Helical minibinder design against a tail assembly chaperone

The site on this tail assembly chaperone posed a problem of mixed chemistry. Its helices and loops set aromatic and aliphatic side chains among amides, serines and acids, so a binder had to cover greasy surface without leaving nearby polar groups buried and unpaired. Every complex described here was modelled, and each binding outcome is a prediction drawn from those models, with nothing measured.

Target sequence: MTKNTVMPSAADFEAWTQEDEEKALEASAERMKVKHLIKDDGVWFLAPHGHIYKLPLNLSIDDFVRLSDLQSNTEQIQALKDILAAFAGEDAANELAKEPVMVPFNILNDYGEVLSKIQGVELGKSSASASSSKETVAVE

Starting minibinder, 73 residues: SIQAVIRRLERQLRAAKAEWRSNADQYLEIERRGDRSDRGEADKARLYRNIQWYFGQVQKLFQLLREARALAQ

The two are predicted to dock like this:
Amino acid sequence: MTKNTVMPSAADFEAWTQEDEEKALEASAERMKVKHLIKDDGVWFLAPHGHIYKLPLNLSIDDFVRLSDLQSNTEQIQALKDILAAFAGEDAANELAKEPVMVPFNILNDYGEVLSKIQGVELGKSSASASSSKETVAVE
Amino acid sequence: SIQAVIRRLERQLRAAKAEWRSNADQYLEIERRGDRSDRGEADKARLYRNIQWYFGQVQKLFQLLREARALAQ
Repeated sequence: MTKNTVMPSAADFEAWTQEDEEKALEASAERMKVKHLIKDDGVWFLAPHGHIYKLPLNLSIDDFVRLSDLQSNTEQIQALKDILAAFAGEDAANELAKEPVMVPFNILNDYGEVLSKIQGVELGKSSASASSSKETVAVE
Repeated sequence: SIQAVIRRLERQLRAAKAEWRSNADQYLEIERRGDRSDRGEADKARLYRNIQWYFGQVQKLFQLLREARALAQ
């Protein structure tokens, strides 16, 4: 299917500014972002083109060890595919492999954010509760 | 400079990975010993929370490095 795309003119190239480039790059990055929610002991990710991926909320220590040695882009994508295949099946991993490369990276970033927030919520809630006790009799 | 930012982020990533690995190693050692005492279980819970925290930091630093390296190109 031929896409309906208008080719830039020479004048468009001459008019292109650093500000235009920054805006275009930001828009591209925004289009590659994922959305997430937490349901059924999993973190669910919605990719830009509508595919949905599920990862475990309670990741095993062995899987954490596998993810901790992510040195290269290839290793990061492969580790995510392996965990997804084990948790949600090979078809899900094969669909992830077809995504633009920024999609799996955005999934990993959001996943790390969710897992780290679980700890922060528990600690903050506990501290706030302890500190608000009481000033009973002082007012007259 | 962007190269100074990249070097700083790489140092931070190495440090976060080292902290993550230290907590994971301590957790696995408690598991290997079979320590089921109240102290052992409390230590594992603390170490697991640290593992989750440093995993999040590692993923954030990977994101920042990808962004910085793209700007350097």

Two binder helices met the site. The first placed K17, W20, R21, Y27 and L28 along the target stretch from I61 to Q71. The second, through residues from Y48 to R66, bridged that region and the target's helical stretch from F105 to Q119. Each step made changes to the incumbent, the best design up to that point.

Step 1. F62R left predicted binding about the same. On the binder's second helix, the phenylalanine had rested against target L70 and Q76. In a shifted pose, arginine kept Q76 and hydrogen-bonded to the target backbone at L67, S68 and L70. The new bonds may only have repaid the lost ring packing and the cost of desolvating a charge. The starting design remained the incumbent.

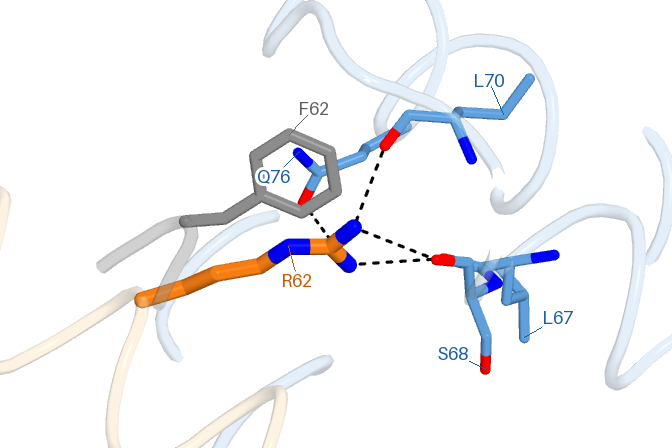
F62R near target L67, S68, L70 and Q76, with the old side chain gray, the new one orange and target residues blue. Each close-up shows one of several predicted models, with close polar atoms joined by dashes; the text follows the consensus of the predictions, so the two can differ.

Step 2. Together, K17S, Y27I and Q63N made a poorer predicted binder. On the first helix, K17 had hydrogen-bonded to target Q71 and the L70 backbone, while Y27 lay against target I61. On the second, Q63 had bonded to target N109. Shorter side chains might have fallen short of these partners, but no reliable pose emerged and no single change could be blamed.

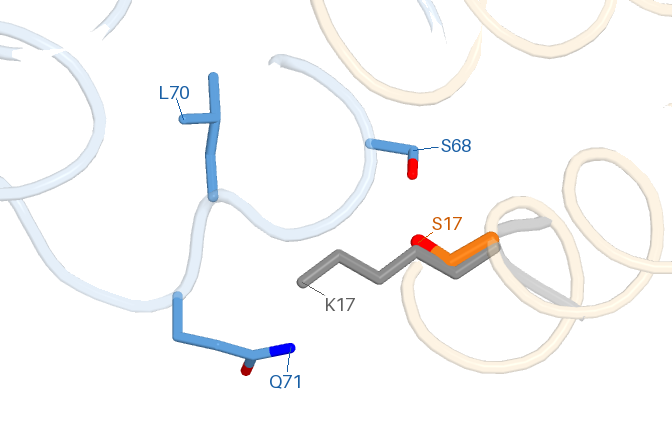
K17S overlaid on the incumbent's pose, near target S68, L70 and Q71.

Step 3. R66L gave a poorer predicted binder. The arginine, late in the second helix, had leaned on target F105. Leucine can suit an aromatic neighbour, so perhaps reach or charge mattered here, though the variant's placement was too uncertain to tell.

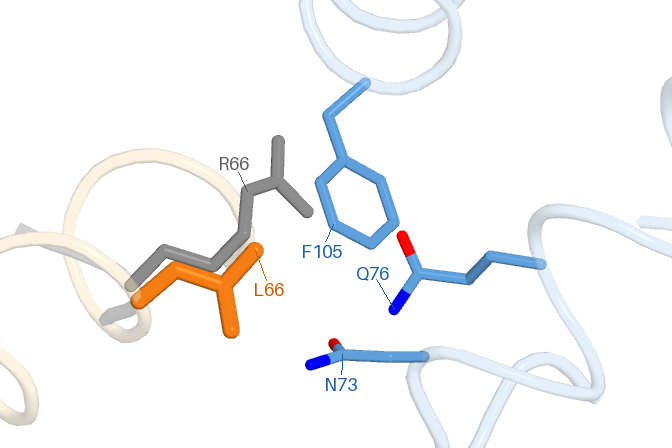
R66L overlaid on the incumbent's pose, near target N73, Q76 and F105.

Step 4. With R49N, the design was a poorer predicted binder. Earlier on the same helix, R49 had packed against target Q119. The variant had no dependable pose, but asparagine plausibly lacked the length to make that contact.

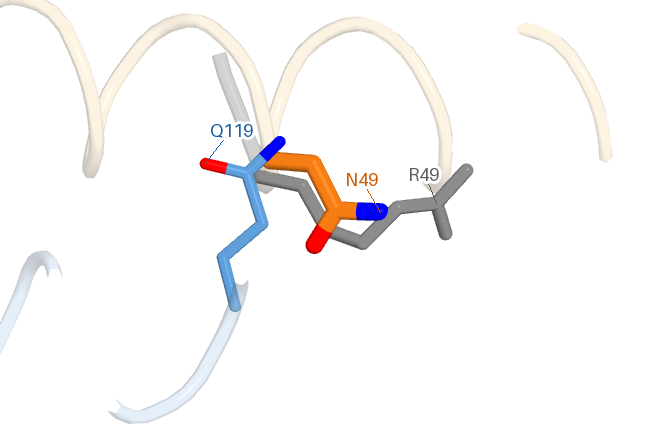
R49N beside target Q119, in the incumbent's pose.

Step 5. F55V produced a poorer predicted binder. From the middle of the second helix, the ring had sat among target F64, L67, Y111, G112 and L115, touching both sides of the site. Valine is much smaller and less comfortable in a helix, and probably left this hydrophobic pocket underfilled. Its own contacts could not be established.

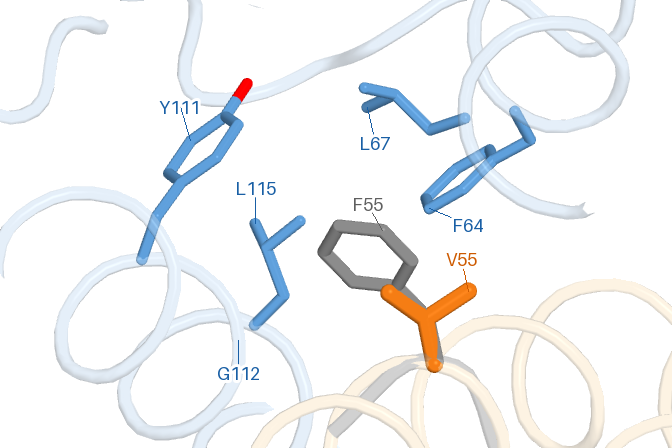
F55V among target F64, L67, Y111, G112 and L115, in the incumbent's pose.

Step 6. Combining I51V, F62W and L71A yielded a poorer predicted binder. All lay on the second helix, where I51 had touched target F64, F62 had met target L70 and Q76, and L71 had no consistent partner. Lost packing, crowding by the indole or a less stable binder fold were all possible, and without a trustworthy pose they could not be separated.

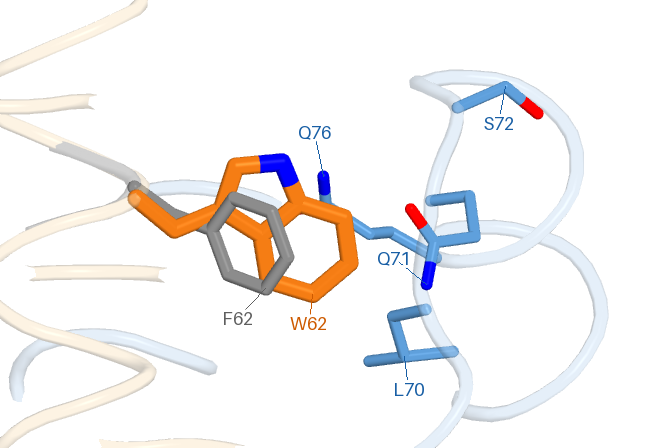
F62W overlaid on the incumbent's pose, near target L70, Q71, S72 and Q76.

Step 7. R49L was a poorer predicted binder than the incumbent, which was still the starting design. Its position on the target was unresolved. Neither a small amide nor a branched hydrocarbon had now substituted for arginine against target Q119, suggesting that the long, flexible chain or its charge was useful.

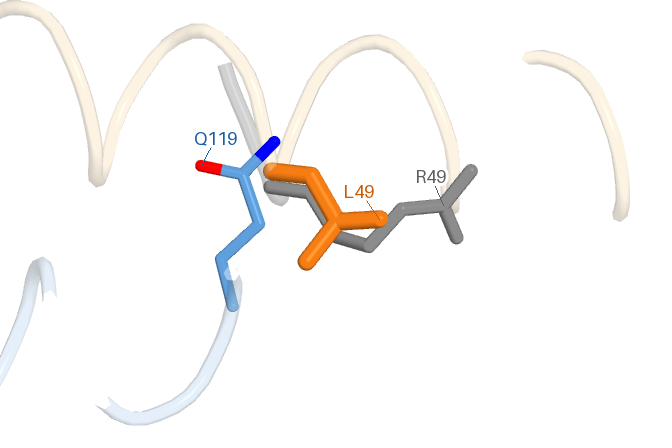
R49L beside target Q119, in the incumbent's pose.

Step 8. Q52S made a better predicted binder and became the incumbent. The glutamine, one turn from binder F55, had pressed on target F64. The pose shifted so that serine met target Q119 instead, and binder Y48 also gained a contact with Q119. Binder W53, formerly against target S116, now lay on target V121 and hydrogen-bonded to the E122 backbone. Removing a sizeable polar group from beside a hydrophobic ring may have let the helix seat more comfortably.

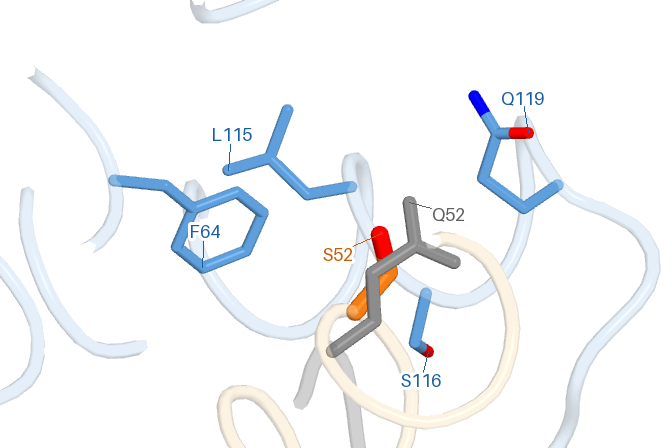
Q52S with target F64, L115, S116 and Q119.

Step 9. S52Q, W53F and L71A together gave a far poorer predicted binder. This undid the serine that had just helped, removed the indole NH that bonded to the target E122 backbone, and trimmed a leucine with no steady interface role. The reversal probably contributed, but its share was not isolated and the complex was poorly defined.

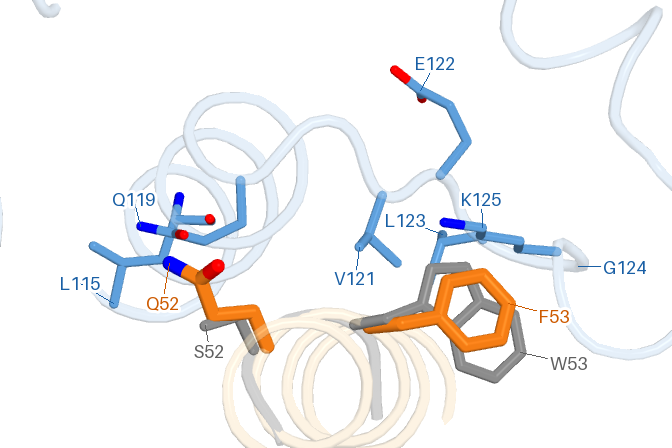
S52Q and W53F overlaid on the incumbent's pose, near target L115, Q119, V121 and E122.

Step 10. The design carrying Y48N, R49V and W53K was a much poorer predicted binder. Binder Y48 had done two jobs, hydrogen-bonding to the backbone of target loop residue L59 and packing against target F64 and Q119. Binder R49 had also met Q119, while W53 engaged target V121 and E122. No convincing pose remained, perhaps because this part of the helix lost so much packing surface at once.

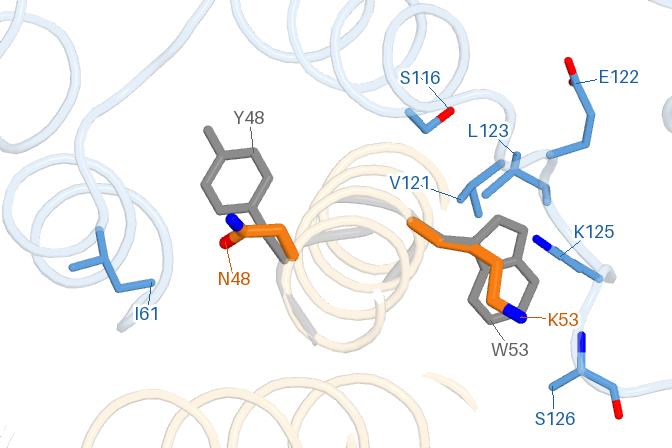
Y48N and W53K overlaid on the incumbent's pose, near target I61, S116, V121 and E122.

Step 11. W53Q made little difference to predicted binding and was not kept. Glutamine still touched target V121 but lost the hydrogen bond to the E122 backbone. Neither that bond nor the large ring appeared essential.

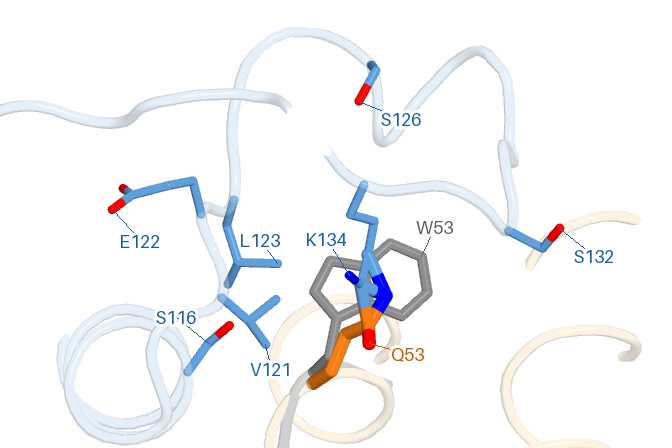
W53Q with target S116, V121, E122 and L123.

Step 12. Q59Y resulted in a far poorer predicted binder. The glutamine, one turn beyond binder F55, had rested on target L108. A rigid phenol may have been too bulky so near the pocket, although the model offered no firm placement in which to check for a clash.

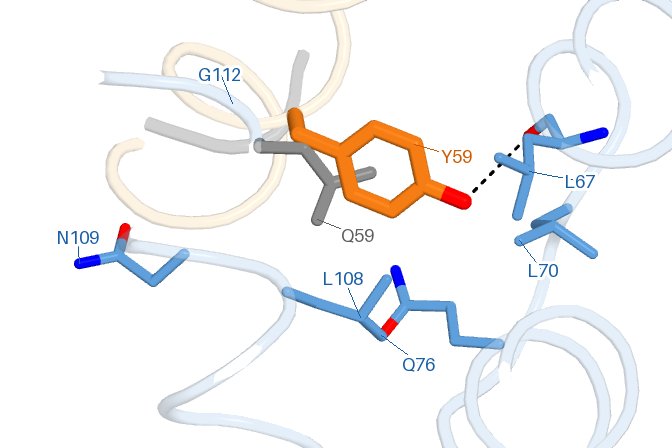
Q59Y with target L67, L70, Q76, L108, N109 and G112.

Step 13. With Y48F, W53N and F55E, the design became a much poorer predicted binder. These changes removed, respectively, the hydroxyl that bonded to the target L59 backbone, the indole beside target V121 and E122, and the ring among target F64, L67, G112 and L115. A carboxylate in that greasy pocket seemed the likeliest cost, but the changes came together and the new contacts were undetermined.

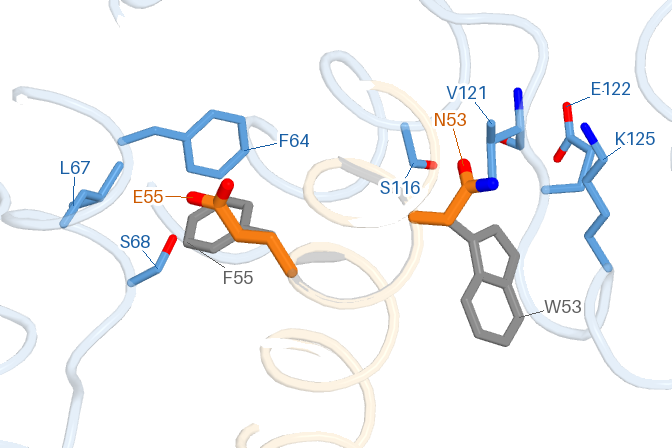
F55E and W53N overlaid on the incumbent's pose, near target F64, L67, V121 and E122.

Step 14. W20L, W53F and Q63R together made a far better predicted binder, which became the incumbent. On the first helix, leucine kept tryptophan's contact with target V65 but gave up its packing and hydrogen bond with target S68. Binder F53 left target V121 and E122 and only grazed S116. Binder R63 packed against and bonded to target N109, as glutamine had. These local contacts did not explain the gain. The pose also shifted, however: binder F55 reached target L59, binder V58 met target S68, and binder Q59 hydrogen-bonded to the target L67 backbone. Better seating of the second helix was a plausible cause, with the credit belonging to the set.

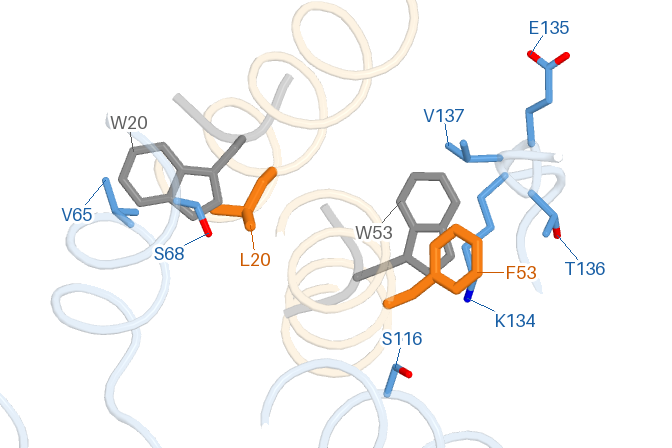
W53F and W20L with target residues including V65, S68 and S116.

Step 15. Q57I was neither a clearly better nor a clearly poorer predicted binder, and the incumbent stood. Neither side chain at this second-helix position made lasting contact with the target, so the added hydrophobic surface presumably had little to cover.

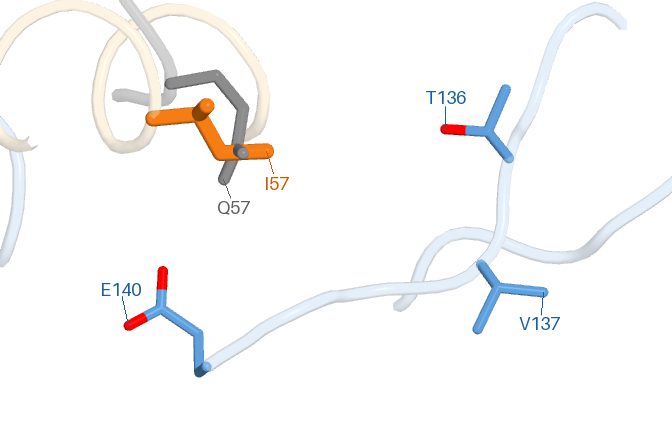
Q57I with target T136, V137 and E140.

Step 16. F55L turned the incumbent into a far poorer predicted binder and was dropped. Phenylalanine had spanned target L59, F64, L67, Y111, G112 and L115. Leucine kept only F64 and L67 and picked up S68. In the shifted pose, binder L20 also touched target S68 and binder S52 met target F64, without making up the loss. As with valine, hydrophobicity alone seemed insufficient without the ring's size and shape.

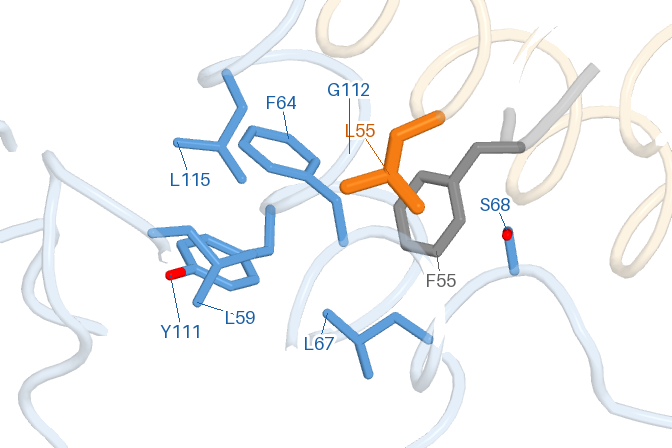
F55L with target L59, F64, L67, S68, Y111, G112 and L115.

The best design overall came from step 14. It carried W20L, Q52S, W53F and Q63R and was a far better predicted binder than the start.

Final sequence: SIQAVIRRLERQLRAAKAELRSNADQYLEIERRGDRSDRGEADKARLYRNISFYFGQVQKLFRLLREARALAQ

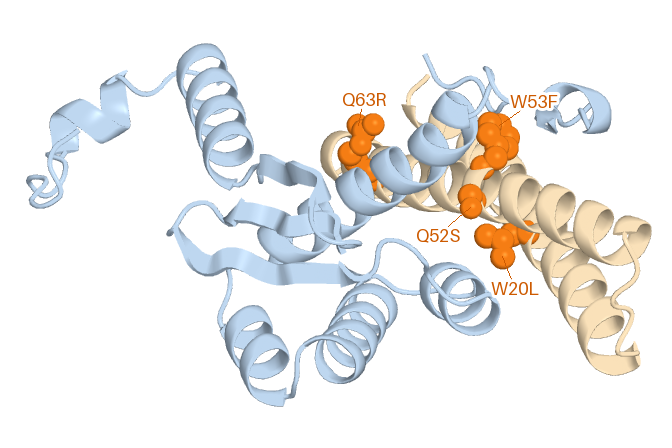
The whole final complex, with the target pale blue, the binder pale orange and side chains that differ from the start as orange spheres.

For this target, the predictions favored a second helix centred on phenylalanine at binder position 55, bridging from target F64 and L67 to Y111 and L115. Nearby they preferred a small serine at 52 and a long arginine at 49, both against target Q119, and a flexible glutamine at 59 able to bond to the target backbone. Arginine at 66, beside target F105 and Q76, did better than leucine. Other features were tested only in combination: binder Y48 bonding to the target L59 backbone, R63 on target N109, and the first helix's K17, L20 and Y27 on target L70, V65 and I61, respectively. The salt bridge from binder R21 to target D69 was retained but never probed. Binder positions 53, 57 and 62 each tolerated a very different side chain. The predictions argued against smaller aliphatic residues at 55, and probably a charge there, against shortening the arginines at 49 and 66, and against a bulky ring at 59.